# Side-chain substitutions in a minibinder against a bacterial Hsp90 ATPase activator homologue

The target is the bacterial Activator of Hsp90 ATPase homologue 1/2-like C-terminal domain-containing protein.

Target sequence: MPKTIKQSVVLKGSPHQVYEMLMDEKIHAAFTGAGAKISRKKGGKFTAWDDYIEGTNLELVPDEKIVQKWRASDWPEGEYSEATFEMEKTKGGTKLTFTQTGMPDGNYADIKKGWVEFYWEPMEKFLGK

Starting minibinder, 63 residues: NQKSFRILQLALMAVRSLIESGAPRGDIEEAIEEVRRLAAENPDRRQAEAFLERLDRVLRAAQ

This is the structural model for those sequences.
């Protein structure tokens, strides 16, 4: 059975702030502590985590939605997941809904934990929670 | 592999957290040594070197 990650978090920042944390390579590097190079164009490439992660932007709706092909360098050759970030303005700031499909079975558990430990929690800290 | 990446990342985050909280020097040094040990054990030498470079940046920023 293919596995799906679906997670949500309320972040104390605007949808624009959250979008920029994910799409601006300098802000991404600031909260992750690792290098990133991120095209801001549909079809553009990105790397993150000092080249451990790479992929391509499939859909970009500023401040609302990011869809990416996404893989780690140690996945089987040619295997990409699809990662979707959706940002909705709320009373508490932004509800970020994250979905990921197509991960290799052996990588699911570590990827699922990694989003919480290396993205949502550091993003909350960065925004002053 | 993902497990090795995750373990190294968590160890490095622990160093940063201990520094930021003003933890005792001995606790910080133990956490630094844990990053170095995990990097030495990591068969992916490019990944290990990247984490050691990040550790160096964290330590320089703390001066």
């Amino acid at each position: 059975m293919p596995k799906t990650i679906k997670q949500s978090v309320v972040l104390k920042g605007s949808p624009h702030q959250v979008y920029e944390m994910l799409m601006d390579e300098k802000i991404h590097a600031a909260f992750t502590g690792a290098g990133a190079k991120i095209s801001r164009k549909k079809g553009g490439k990105f790397t993150a985590w000092d080249d451990y992660i790479e992929g391509t932007n499939l859909e970009l709706v500023p401040d609302e939605k990011i869809v990416q092909k996404w893989r780690a360098s140690d996945w089987p050759e040619g295997e990409y997941s699809e990662a979707t970030f959706e940002m909705e303005k709320t009373k508490g700031g932004t509800k970020l809904t994250f979905t990921q499909t197509g991960m290799p079975d052996g990588n699911y558990a570590d990827i699922k934990k990694g989003w919480v430990e290396f993205y949502w929690e550091p993003m909350e800290k960065f925004l002053g929670k | 592999n993902q497990k090795s990446f995750r373990i190294l990342q968590l160890a490095l985050m622990a160093v940063r957290s201990l520094i930021e909280s003003g933890a005792p020097r001995g606790d910080i040094e133990e956490a630094i040594e844990e990053v170095r040990r995990l990097a030495a054990e990591n068969p992916d030498r490019r990944q290990a070197e990247a984490f050691l470079e990040r550790l160096d940046r964290v330590l320089r920023a703390a001066q």

Nothing here has been tested in the laboratory: the structures and all effects on binding are a model's predictions.

## The N-terminal loop and helix 1

Step 1 makes the substitutions Q2S and A50R, and predicted binding is essentially unchanged. Serine keeps the glutamine's hydrogen bonds to target Y52 and D74 and adds one to N107, but gives up the bond to W75 and the packing against Y52, N107 and I111. On binder helix 3, R50 engages target D50 and forms a salt bridge with D51. Gains and losses may cancel, and the starting design remains the running best.

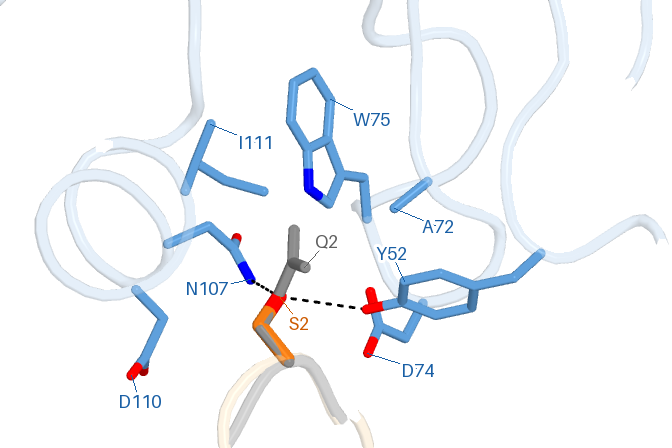
Q2S beside target Y52, D74, W75 and N107, with the old side chain in gray, the new one in orange and target residues in blue. Only one of the repeated predictions is pictured each time, with dashes for its possible hydrogen bonds; a bond that most other predictions lack is treated as absent in the text.

Step 2 combines Q2A, R6N and L10F, with a strongly negative predicted effect. In the running best, binder R6 pairs with target D110 and E117, and binder L10 rests against target E117 and F118. Asparagine cannot make those salt bridges, nor alanine the side-chain hydrogen bonds of Q2, but the variant has no reliable placement from which to identify the cause.

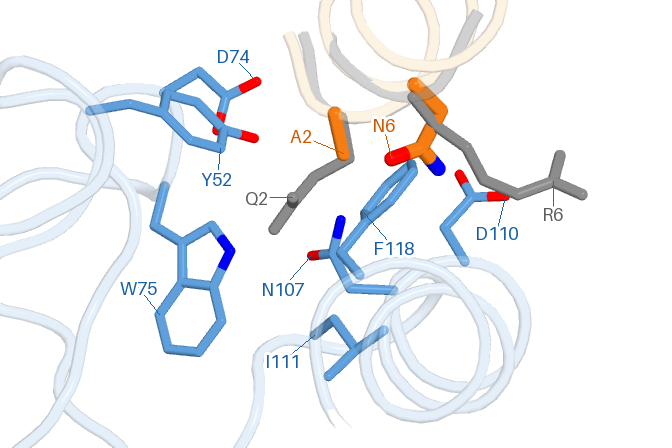
Q2A and R6N with target Y52, W75, D110 and F118.

In step 3, R6K, L10V and M13R are predicted to weaken binding greatly. All the replaced residues lie on helix 1 and touch target F118. The new complex is too uncertain to interpret, although shortening one nonpolar side chain and charging another plausibly leaves that aromatic ring less well covered.

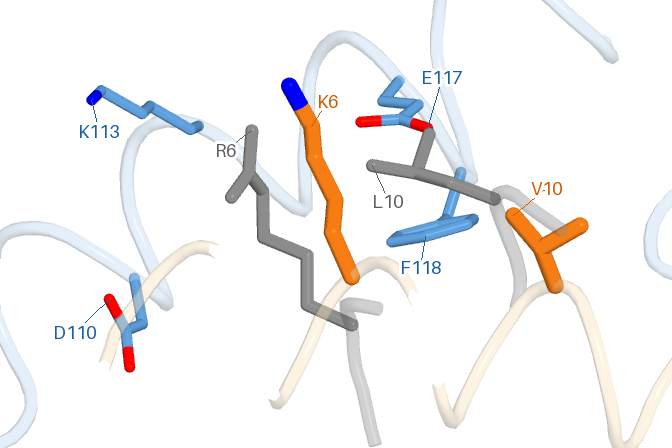
R6K and L10V with target D110, K113, E117 and F118.

Step 4 introduces K3Y, L10F and M13T, and predicted binding is again much weaker, with no dependable binding mode. Binder K3 only grazes target D110, so suspicion falls more naturally on positions 10 and 13, which present altered shapes to target F118.

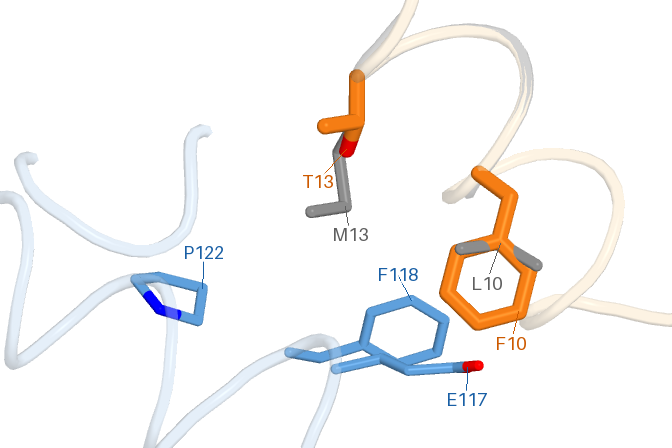
L10F and M13T overlaid on the earlier pose, near target E117, F118 and P122.

Step 5 brings together Q2G, R6Y and A50N, and the predicted effect is positive. Binder Y6 gives up the arginine's salt bridges, but lies against target K113, E117 and F118 and hydrogen-bonds to E117. A neutral ring with a polar tip may suit this mixed surface, where arginine sits close to the like charge of K113. Binder G2 retains only the backbone bond to target D74, and N50 settles against target D50. Binder F5 and L10 lose contact with target F118 and E117, respectively. The gain belongs to the set, which is carried forward as the running best.

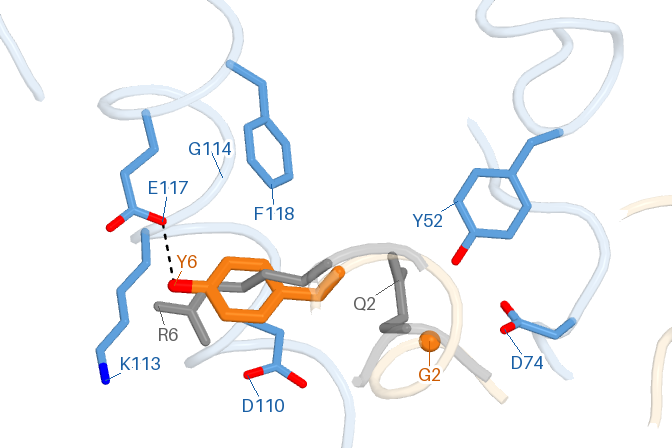
R6Y and Q2G with target D74, K113, E117 and F118.

## Around target W49 and Y52

Step 6 applies F5D, R46S and R54L, which are predicted to weaken binding severely. In the running best, binder F5 lies against target W49 and Y52, R46 pairs with target D51, and R54 hydrogen-bonds to the backbone of target T32 and G33. No trustworthy pose emerges, but a carboxylate is probably a poor partner for the aromatic rings, and a leucine side chain cannot donate hydrogen bonds.

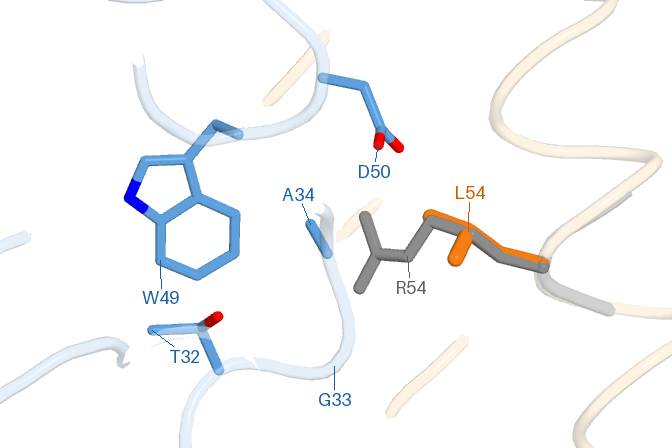
R54L overlaid on the earlier pose, near target T32, G33 and A34.

With F5Y, Q9N and E20I in step 7, predicted binding is far weaker, and the binder's position is unresolved. The shorter asparagine may not reach target W49 and F118 as binder Q9 does, and isoleucine cannot replace the salt bridge from binder E20 to target K125. The added hydroxyl at position 5 cannot be judged separately.

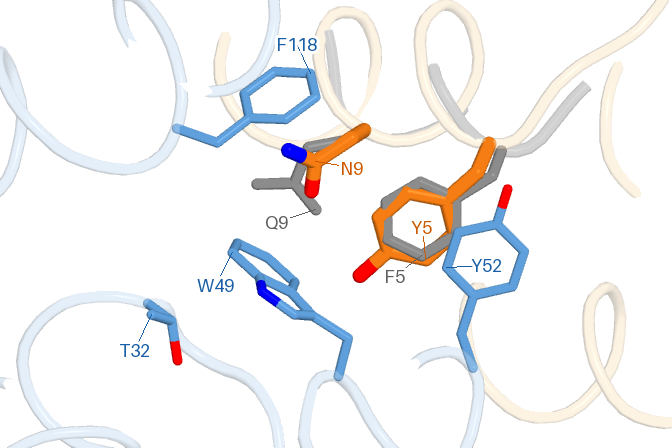
F5Y and Q9N overlaid on the earlier pose, near target W49, Y52 and F118.

Step 8, comprising N1M, K3R and L8T, is predicted to strengthen binding. Whereas binder N1 merely brushes target D74, M1 fits against target Y52, G114 and F118 and makes a backbone hydrogen bond to N107. Its flexible, nonpolar side chain seems well matched to these aromatic residues. Binder R3 forms a salt bridge with target D110, while position 8 has no persistent target contact before or after. Binder G2 and N50 gain hydrogen bonds to target Y52 and D50, respectively, and R54 exchanges its bond to target G33 for a salt bridge with D50. All three substitutions enter the running best.

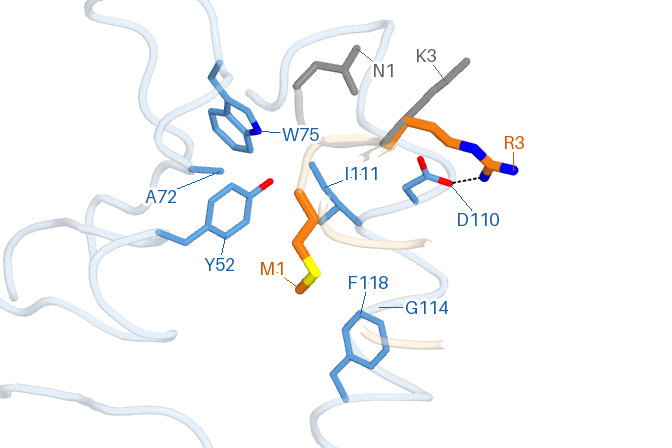
N1M and K3R near target Y52, D110, G114 and F118, with the old binder overlaid on the new pose.

Step 9 pairs R16W on helix 1 with Q47Y on helix 3, and the predicted effect is strongly negative. Binder R16 lies near the like charge of target K125, and Q47 scarcely reaches target Y52. These marginal contacts do not explain the result, and the variant yields no reliable structure of the complex.

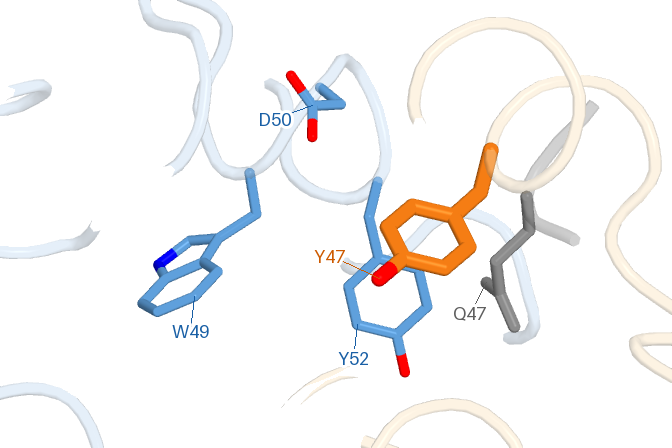
Q47Y with target W49, D50 and Y52.

## Binder position 6 and its surroundings

In step 10, Y6F and M13F make predicted binding weaker. Binder F6 stays against target D110, K113, G114 and F118, but loses both the hydrogen bond and the packing with E117. Binder F13 keeps contact with target F118 and also reaches P122. The missing tyrosine hydroxyl is the likelier cause, although it is not tested alone.

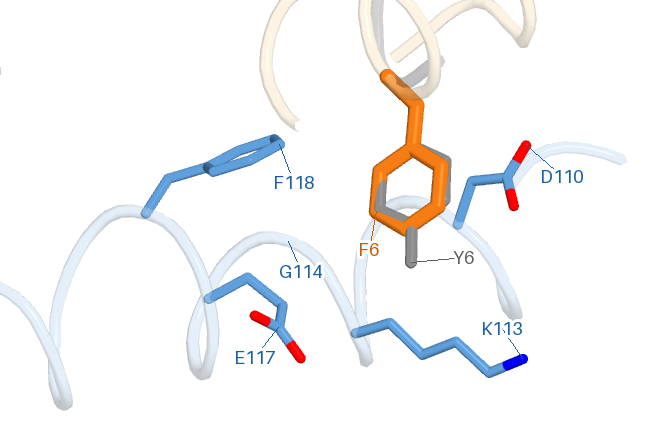
Y6F with target D110, K113, G114, E117 and F118.

Step 11 makes F5L, L10F and D44N, for a large negative predicted effect and no credible pose. Binder D44, in a loop, hardly meets target S73, so the other changes seem more relevant. Leucine may cover target W49 and Y52 less fully than a ring, and L10F now recurs in three unfavorable combinations.

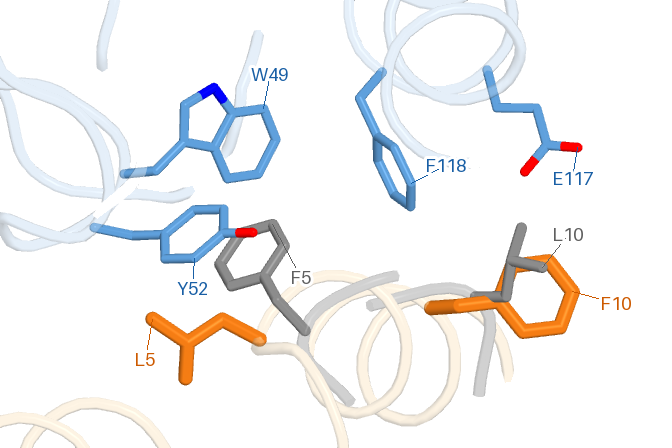
L10F and F5L with target W49, Y52, E117 and F118.

Step 12 combines the reversion G2Q with N50R and is predicted to weaken binding. Binder Q2 makes only glancing contacts in place of the glycine's backbone bonds to target Y52 and D74, and neighboring M1 loses its hold on target N107 and G114. Glycine may permit a loop conformation that seats the methionine. Binder R50 still touches target D50 but lacks the asparagine's hydrogen bond, and the salt bridge seen in step 1 does not reappear.

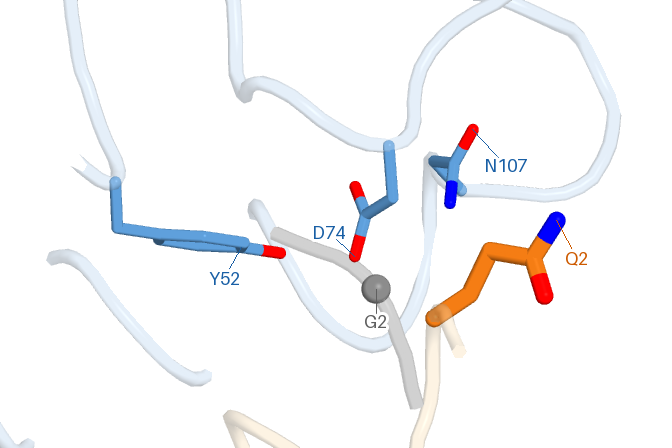
G2Q with target Y52, D74 and N107.

After R3E and Y6W in step 13, predicted binding is much weaker. Binder E3 places a negative charge beside target D110, where there had been a salt bridge. Binder W6 leaves the tyrosine's site around target K113 and E117 to lie against W49, Y52 and F118, while binder M1 loses its packing. Charge repulsion and displacement of the methionine by the larger ring may both contribute.

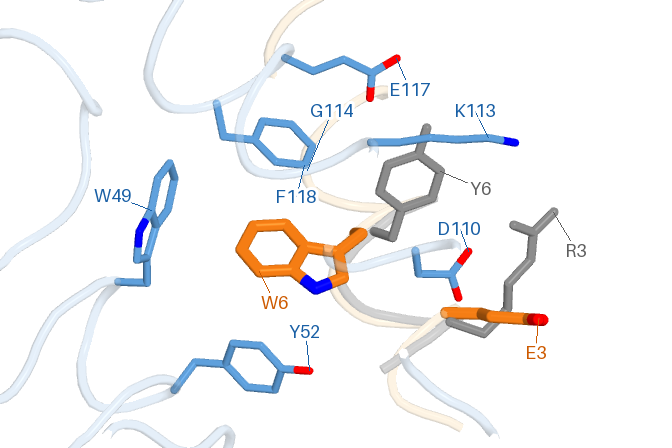
Y6W and R3E with target W49, Y52, D110, E117 and F118.

Step 14 joins Y6F to N50W, and the predicted effect is sharply negative, leaving the binding mode undefined. Phenylalanine cannot hydrogen-bond to target E117, and tryptophan may be too bulky beside target D50. The loss exceeds that of step 10, which suggests a cost for W50, though the variants also differ at position 13.

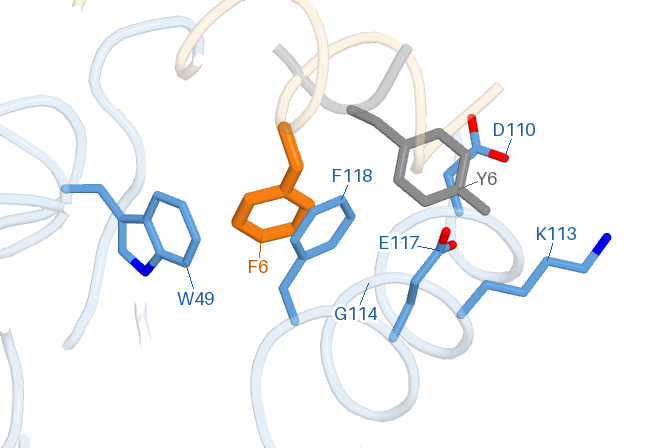
Y6F with target W49, K113, E117 and F118.

## Helices 2 and 3 and the interface margin

Step 15 introduces I32A and R46K, and predicted binding is stronger. Binder position 32, on helix 2, has no lasting target contact in either form, and K46 loses the arginine's salt bridge with target D51. Binder R54 trades its pairing with target D50 for hydrogen bonds to the backbone of T32 and G33, while M1 loses contact with target G114. Helix 3 may sit more favorably, but the contacts do not clearly account for the gain. Both substitutions join the running best.

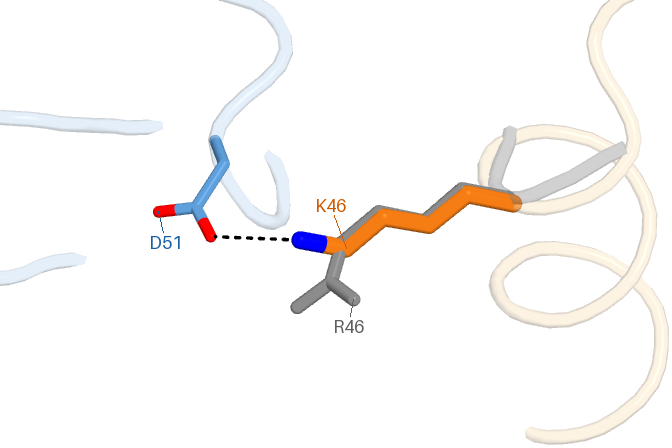
R46K with target D51.

Step 16 makes R25Q, E49D and R60E, with an approximately neutral predicted effect. None of these binder positions steadily engages the target, which probably explains the tolerance. Binder L10 regains contact with target E117 without evident benefit, and the running best is unchanged.

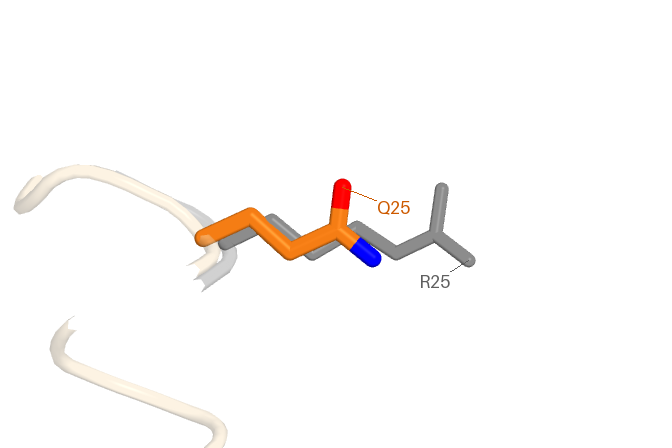
R25Q, with no target residue near enough to be drawn.

## The target-facing sides of helices 1 and 3

In step 17, Y6E and R54Q are predicted to weaken binding greatly, and the binder cannot be placed with confidence. Glutamate removes the ring that meets target F118 and would bring negative charge near D110 and E117. Glutamine may be too short to reach the target backbone at T32 and G33.

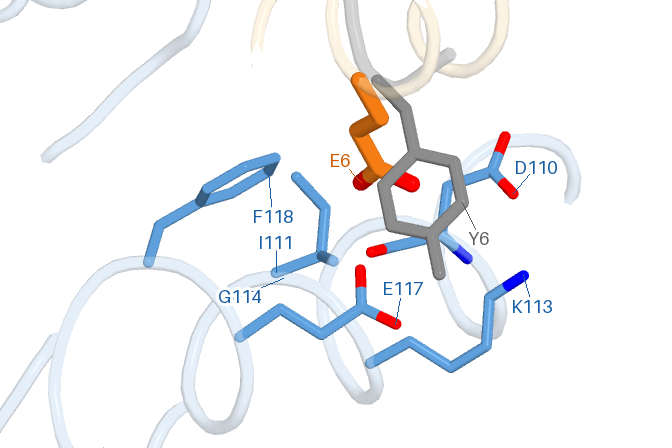
Y6E with target D110, K113, E117 and F118.

Step 18 alters helix 1 through Q9S, M13I and E20K, and predicted binding is far weaker. Without a dependable pose, the explanation rests on the old contacts. Serine and branched isoleucine may fit poorly around target F118, while lysine would turn the attraction to target K125 into repulsion.

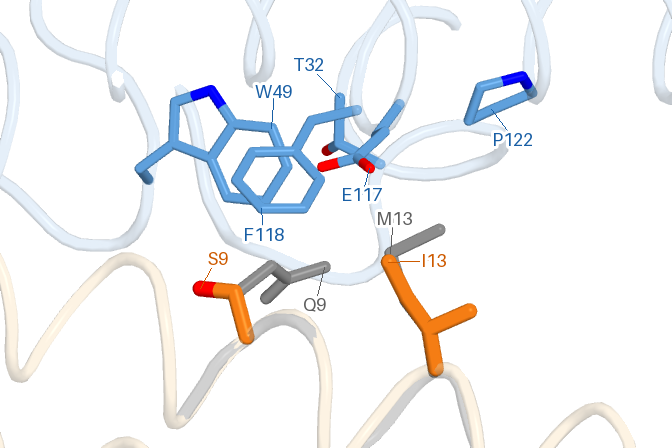
M13I and Q9S overlaid on the earlier pose, near target W49, F118 and P122.

Step 19 pairs R3M with Q9H, and the predicted effect is strongly negative. Methionine cannot preserve the salt bridge to target D110, and a rigid histidine ring may not fit against target W49 and F118 as glutamine does. The modelled complex is too uncertain to distinguish these possibilities.

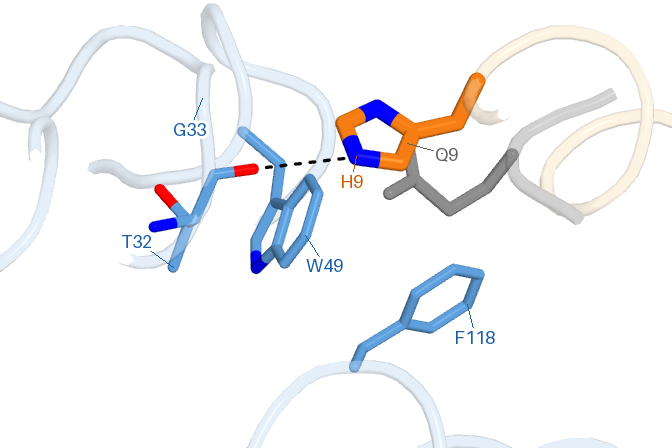
Q9H with target T32, G33, W49 and F118.

## What the target asks of a binder

The best design overall is that of step 15, carrying N1M, Q2G, K3R, R6Y, L8T, I32A, R46K and A50N. Its predicted binding is much stronger than that of the starting design, and its interface is modelled with confidence.

Final sequence: MGRSFYITQLALMAVRSLIESGAPRGDIEEAAEEVRRLAAENPDRKQAENFLERLDRVLRAAQ

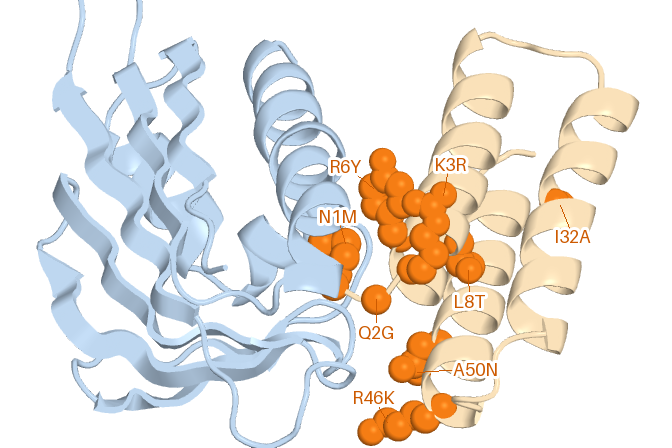
The whole final complex, with the target in pale blue, the binder in pale orange and side chains that differ from the start as orange spheres.

The predictions favor a binder that covers the target's aromatic W49, Y52 and F118 with uncharged side chains: methionine at position 1, phenylalanine at 5, tyrosine at 6, glutamine at 9, leucine at 10 and methionine at 13. The tyrosine also offers a hydroxyl to target E117, and glycine at position 2 appears to help the loop bond to target Y52 and D74.

Around this center, they favor complementary polar groups: arginine at 3 for target D110, glutamate at 20 for target K125, asparagine at 50 for the backbone of target D50, and arginine at 54 for the backbone of target T32 and G33. A salt bridge to target D51 appears dispensable.

The predictions disfavor variants with acidic residues at binder positions 3, 5 or 6, tryptophan at 6 or 50, or phenylalanine in place of Y6, as well as the pairing of R16W with Q47Y. Every variant that alters binder F5, Q9, L10, M13, E20 or R54 has weaker predicted binding, even when the exchange is conservative. Because each step changes several residues, these preferences remain inferences from combinations.